Designing a minibinder for an Erythrobacter dehydrogenase-like protein

The target is a short chain dehydrogenase-like proteobacteria domain-containing protein from Erythrobacter.

Target sequence: MTLAQYHVSDLPEGPLQASAVFFAGHLDAVREAMGKGDLVIVLPPAGPDHTDWRQSLARDLARDAAPTRVNVIGAGDETQCRALIGYLAGAKGVTGHYAQTHD

Starting binder: SDTLPIFILKNGKVYPGVVTIDGDDNPADFISVSVDGNDVYIYPNWYDDYDEDGKPKTYDVTVKFDIDGEEVTATVKIKSDDDDSSSIIRIN

Computed backbone of the complex, before any changes:
């Protein structure tokens, strides 16, 4: 089973600016992708001051998409990110989570 | 469902687990979860959720993981009106 991925390459460093850019620039495309099936959103790595908005994003998208699964990853480490996406592809019921990867 | 499937990232590997909450409640109705490596953050979904005495409701949230064949379990108590918005469980 293949899990669709939506990659965001750049976001501002501040959490307010990053969330504003995400919602203005990516939300419509993300919602279109969710209409096609389960989705993982891959964001740039971020510090703990981003956790609240990223977790809220994952929760709210998952509630809107149910029964379609939506999860969010902070891509701090390529190997962990790949392993997590592989896990999520078959993980029934795993939805609405934000996970930050590290080296 | 009485459990919420989750995962952690530890030593470059993904370990699946589950979250349960007190009583017969579905965890997804009461909490949200985020993961930072082997740290699990538990967020209450409701502010101002009160018991019959007018006090913020308190929930015991338990996470359970199978780490390389060993079961790891941890429990935290959360309050529905917690100003800090999350509790942290580190899975070693």
């Amino acid at each position: 089973m293949t899990l669709a991925q939506y990659h965001v390459s750049d976001l501002p460093e501040g959490p307010l600016q990053a969330s504003a850019v995400f919602f203005a620039g990516h939300l419509d495309a993300v919602r279109e992708a969710m209409g096609k099936g389960d989705l993982v959103i891959v964001l740039p790595p971020a510090g703990p001051d981003h956790t609240d908005w990223r977790q809220s994003l994952a929760r709210d998208l998952a509630r809107d998409a149910a029964p379609t699964r939506v999860n969010v990853i902070g891509a701090g480490d390529e190997t962990q990110c790949r392993a997590l996406i592989g896990y999520l592809a078959g993980a029934k019921g795993v939805t609405g989570h934000y996970a930050q990867t590290h080296d | 469902s009485d459990t919420l499937p989750i995962f952690i990232l530890k030593n470059g590997k993904v370990y699946p687990g589950v979250v349960t909450i007190d009583g017969d409640d579905n965890p997804a109705d009461f909490i949200s979860v985020s993961v930072d490596g082997n740290d699990v953050y538990i967020y209450p979904n409701w502010y101002d959720d009160y018991d019959e005495d007018g006090k913020p409701k308190t929930y015991d949230v338990t996470v359970k993981f199978d780490i390389d064949g060993e079961e790891v379990t941890a429990t935290v108590k959360i309050k529905s009106d917690d100003d800090d918005s999350s509790s942290i469980i580190r899975i070693n």

All structures and outcomes here are computational predictions, evaluated where the two proteins meet, rather than measurements.

The first trial pairs L4W with G12H, and predicted binding gets worse. The binder's Leu4, in its first strand, rests against the target's His97, while Gly12, in a loop, only grazes the target's Gln80 and Ala83. Both replacements add bulk and may crowd the interface, but the variant has no reliable pose to check. The starting binder remains the working design.

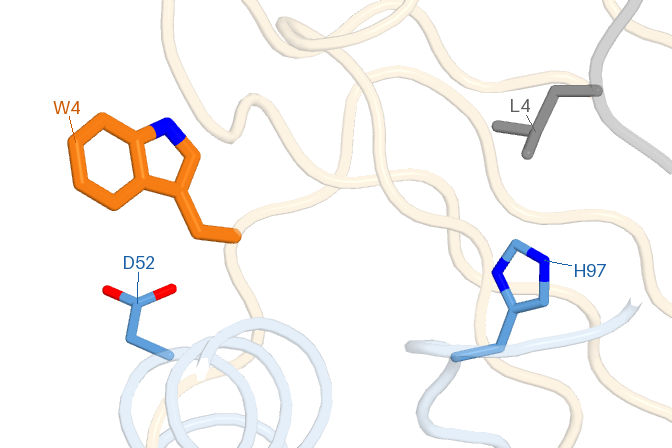
L4W laid onto the earlier pose near the target's Asp52 and His97, with the old side chain gray, the new one orange and target residues blue. Only one of the repeated predictions is pictured each time, with dashes for its possible hydrogen bonds; the discussion ignores those that don't recur across predictions.

D24I together with D36H is expected to improve binding. Position 24, in a binder loop, makes no lasting contact either way. In the third strand, Asp36 touches and hydrogen bonds to the target's His102, whereas His36 hydrogen bonds to the target's Thr51 and lies against Thr51 and Gln100. A ring that offers both a flat face and polar atoms plausibly suits this spot, though neither substitution is tested alone. Both enter the working design.

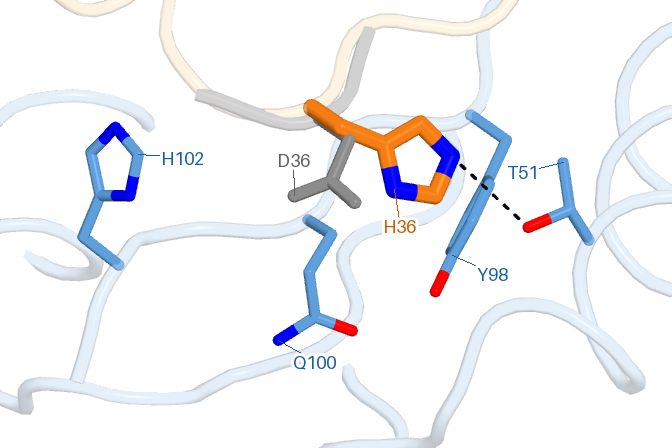
D36H with the target's Thr51, Tyr98, Gln100 and His102.

Grafting F7R and I31V onto the working design greatly loosens its predicted grip. The binder's Phe7, in the first strand, nestles among the target's Leu84, Tyr87, Val94, His97 and Ala99, and a charged arginine seems a poor match for that largely nonpolar pocket. The binder's Ile31 hydrogen bonds to the target's Arg59 through its backbone, which valine could also do. No dependable pose emerges, and the pair is dropped.

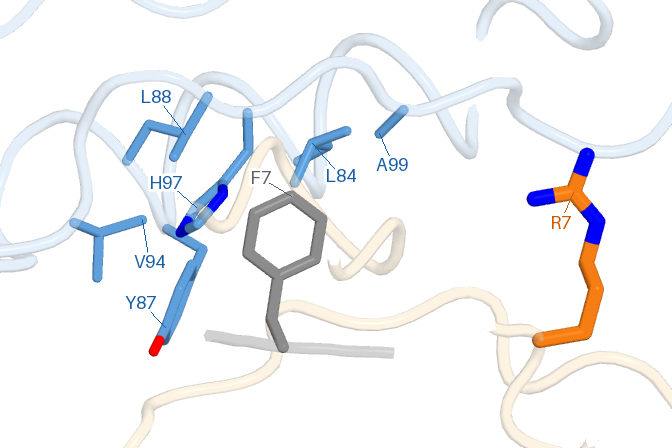
F7R laid onto the earlier pose, among the target's Leu84, Tyr87, Leu88, Val94, His97 and Ala99.

When it comes to F7L alone, predicted binding gets much worse. Leucine keeps the greasy character of the binder's Phe7, yet the model cannot place this variant with confidence. The pocket probably needs the size and flat shape of the ring as well, so Phe7 stays.

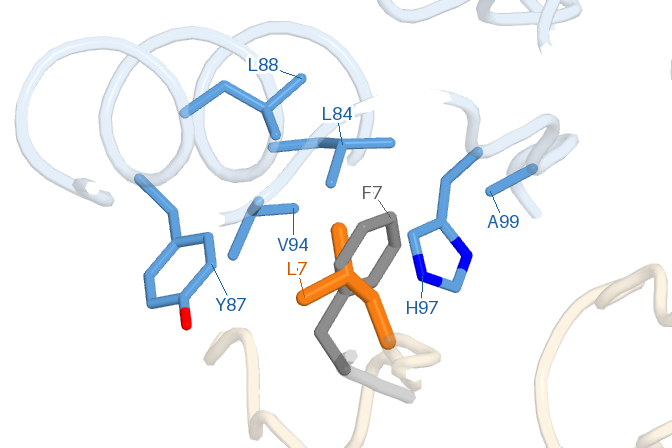
F7L with the target's Leu84, Tyr87, Leu88, Val94, His97 and Ala99.

S34Q is expected to weaken binding. The binder's Ser34 sits in the third strand, against the target's Gln55 and Tyr98. Glutamine may be too long for that space, although the variant's pose is too uncertain to show a clash. The working design keeps serine.

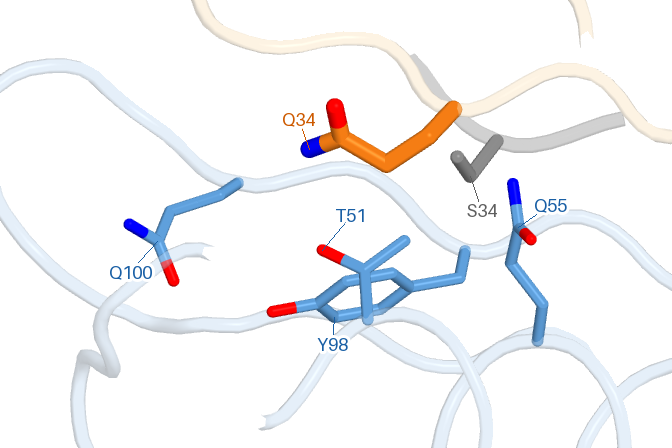
S34Q with the target's Thr51, Gln55, Tyr98 and Gln100.

Adding P5E and F7R sharply loosens the modelled grip. In the first strand, the binder's Pro5 touches the target's Gly93 and makes a backbone hydrogen bond to His97. The variant has no trustworthy pose and is set aside. Charge in the Phe7 pocket is again a likely culprit, but the effect of Glu5 cannot be separated from it.

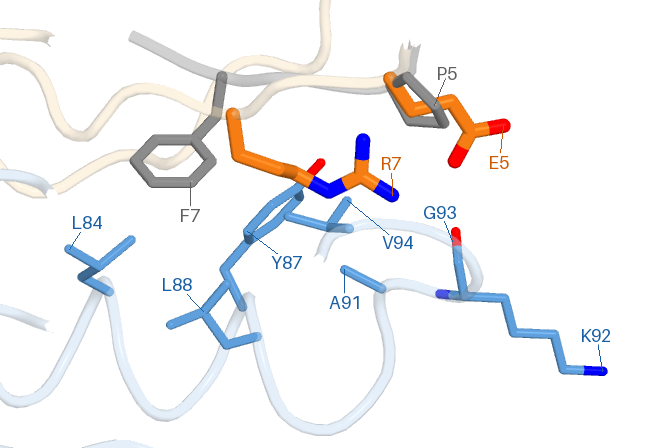
P5E and F7R laid onto the earlier pose, near target residues including Leu84, Tyr87, Gly93 and Val94.

With I6T, predicted binding gets better. The binder's Ile6, in the first strand, only brushes the target's Tyr87 and His97, while Thr6 sits against His97 and hydrogen bonds to it. Threonine keeps the branched shape that favors strands and adds a hydroxyl, which may explain the gain. The binder's Val33 also reaches His97, while Leu4 and the Pro5 backbone let go of it, and Ser32 loses a hydrogen bond to the target's Arg59. Thr6 is carried forward.

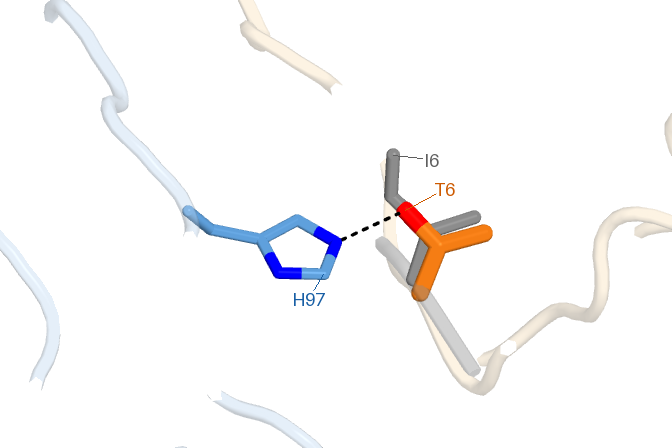
I6T with the target's His97.

S32E is expected to weaken binding. The binder's Ser32, in the third strand, hydrogen bonds to the target's Gln55 and touches Gln55 and Arg59. Glu32 instead forms salt bridges with the target's Arg59 and Arg63. Despite some new packing elsewhere, the binder's Val35 loses its backbone hydrogen bond with the target's Gln100, His36 leaves Gln100, and Tyr43 leaves Gln55. Exposed salt bridges apparently do not pay for the disturbed strand pairing, and serine is retained.

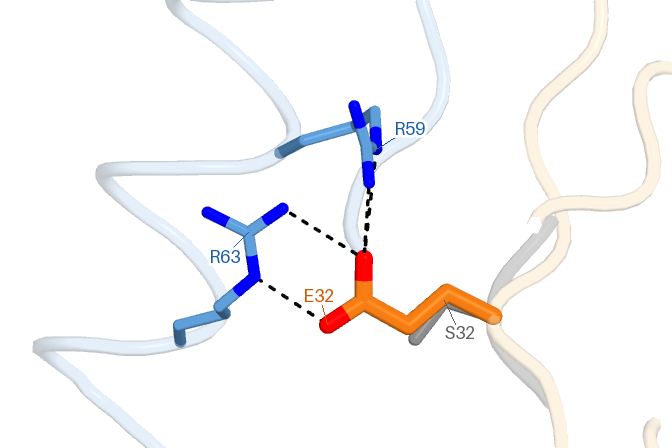
S32E with the target's Arg59 and Arg63, the old binder laid onto the new pose.

Grafting on A28M and D29G loosens the predicted grip. Both original loop residues skim the target's Arg63. Afterward, the binder's Met28 rests on the target's Thr95 and Gly29 grazes Arg59. These contacts do not explain the decline, though glycine may make the loop floppier. Neither substitution is kept.

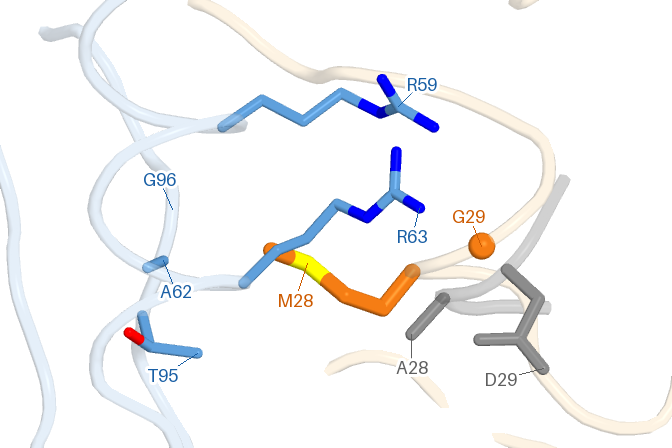
A28M and D29G with the target's Arg59, Ala62, Arg63, Thr95 and Gly96.

When S32E is combined with V35K, predicted binding gets far worse. The binder's Val35 touches the target's Ala99 and pairs its backbone with Tyr98 and Gln100, joining the two proteins strand to strand. In the variant the binder shifts, neither Glu32 nor Lys35 holds a contact, and its Thr6, Val33 and Tyr43 lose their packing. S32E alone costs less, suggesting that lysine at this nonpolar spot adds to the damage. The pair is discarded.

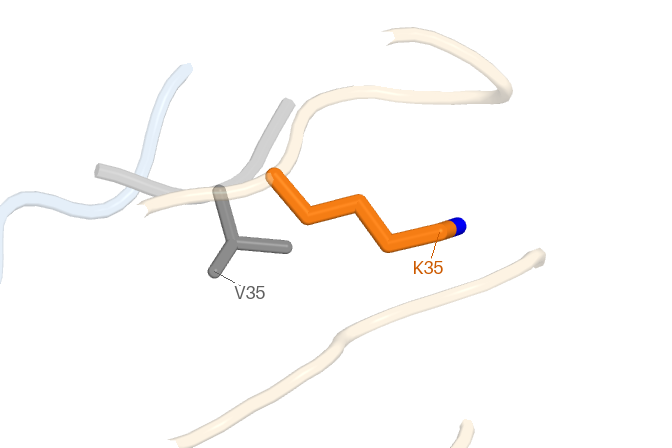
V35K with the old binder laid onto the new pose and no target residue near enough to draw.

F7Y with V33L is expected to weaken binding greatly. The binder's Tyr7 touches the same pocket residues as Phe7, and Leu33, in the third strand, meets the target's His97 as Val33 does. The binder's Ser32 loses its hydrogen bond to the target's Gln55, but that hardly explains so large a drop. A buried hydroxyl or a crowding leucine could be responsible, and both are left behind.

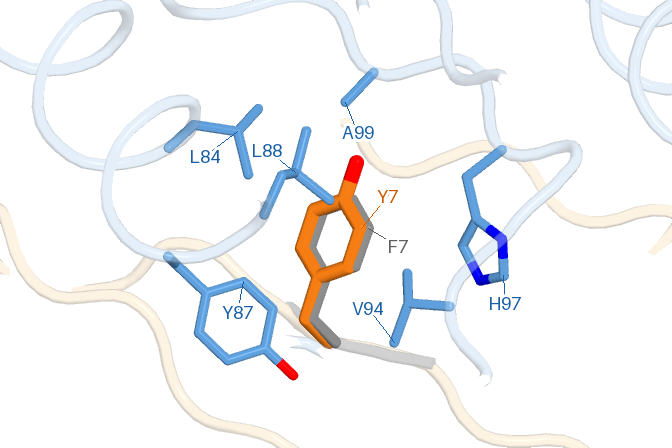
F7Y with the target's Leu84, Tyr87, Leu88, Val94, His97 and Ala99.

Adding V35L and K77T improves the modelled grip. The binder's Leu35 preserves the backbone pairing with the target's Tyr98 and Gln100 and the contact with Ala99, and it also reaches His97. Elsewhere, the binder's Ser34 settles against the target's Gln55, while Leu9 leaves the target's Thr101 and Pro16 leaves Tyr87. Position 77, in the sixth strand, has no stable contact before or after. The longer nonpolar reach of leucine is the likelier cause, though it is not isolated. Both substitutions join the working design.

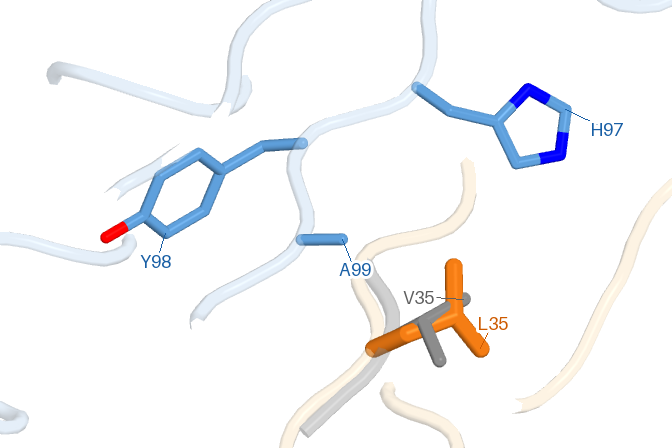
V35L with the target's His97, Tyr98 and Ala99.

As for P5L with L35Y, predicted binding gets much worse. The binder loses the rigid Pro5 beside the target's Gly93 and takes on a large ring where Leu35 meets the target's His97 and Ala99. Tyrosine may overfill that space, but without a credible pose the cause stays open. Neither is adopted.

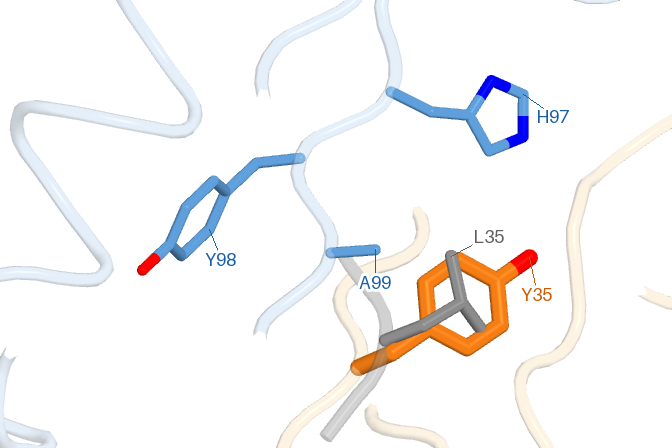
L35Y laid onto the earlier pose, with the target's His97, Tyr98 and Ala99.

T6L is expected to weaken binding. The binder's Leu6 still touches the target's His97 but cannot make threonine's side-chain hydrogen bond. The binder's Leu4, Pro5 and Leu9 regain earlier contacts, while Ser32 leaves the target's Arg59 and the binder's Ser85 loses a hydrogen bond to the target's Asp52. As with isoleucine, packing alone seems to be worth less here, so Thr6 stays.

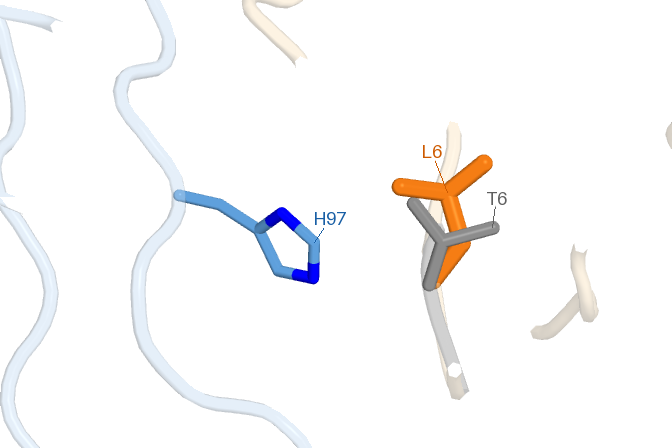
T6L with the target's His97.

Grafting on D29V loosens the predicted grip. The binder's Asp29 only skims the target's Arg63, and Val29 makes no lasting contact. Yet the binder shifts: its Leu9 and Pro16 gain packing, while Thr6 and Val33 leave the target's His97 and Ser32 leaves Arg59. Aspartate may shape the loop or offer a loose attraction to the arginines, which would also fit the trial containing D29G. It is retained.

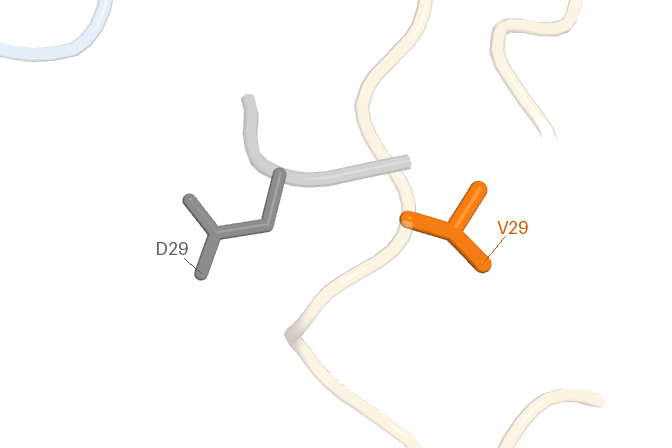
D29V with the old binder laid onto the new pose and no target residue near enough to draw.

With T6N, predicted binding gets far worse, and no reliable pose remains. Asparagine could in principle hydrogen bond to the target's His97, but it has a different reach and is less at home in a strand. Binder position 6 therefore seems to need threonine's shape as well as its polarity, and the working design is unchanged.

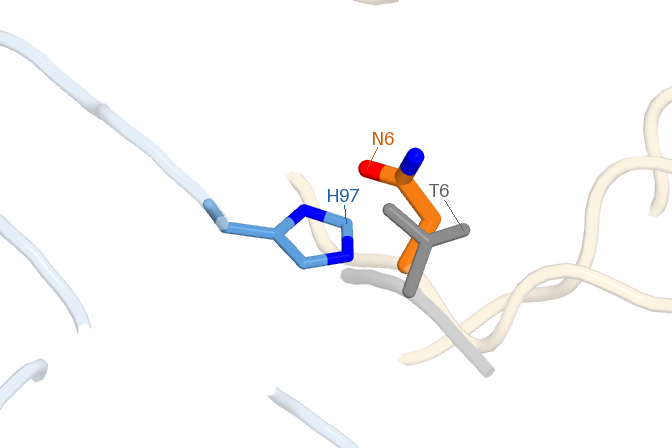
T6N with the target's His97.

The best design carries I6T, D24I, V35L, D36H and K77T. It is predicted to bind far better than the starting binder, with a confidently modelled interface.

Final binder: SDTLPTFILKNGKVYPGVVTIDGIDNPADFISVSLHGNDVYIYPNWYDDYDEDGKPKTYDVTVKFDIDGEEVTATVTIKSDDDDSSSIIRIN

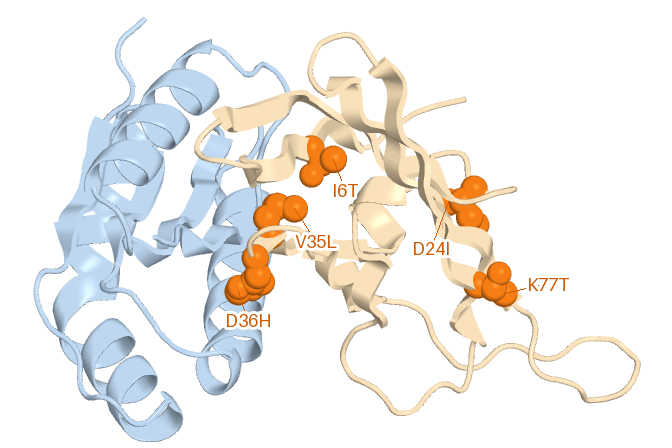
The whole final complex, with the target pale blue, the binder pale orange and side chains that differ from the start as orange spheres.

The predictions favor a binder that pairs a strand with the target's Tyr98 and Gln100 and fills the neighboring pocket around Leu84, Tyr87, Val94, His97 and Ala99. On the binder, that means phenylalanine at 7, a medium-sized nonpolar residue such as leucine at 35, and threonine at 6 to hydrogen bond with the target's His97. The binder's Leu9 and Val14 add nonpolar cover on the helix bearing the target's Leu84.

Along the target's helix from Thr51 to Arg59, the predictions favor small serines at binder positions 32 and 34 and probably histidine at 36, with the binder's Tyr43 and Ser85 hydrogen bonding to the target's Asp52. They argue against replacing the binder's Phe7 or Asp29, putting charge or a large ring at 35, lengthening the side chain at 34, or gaining salt bridges at the expense of backbone pairing.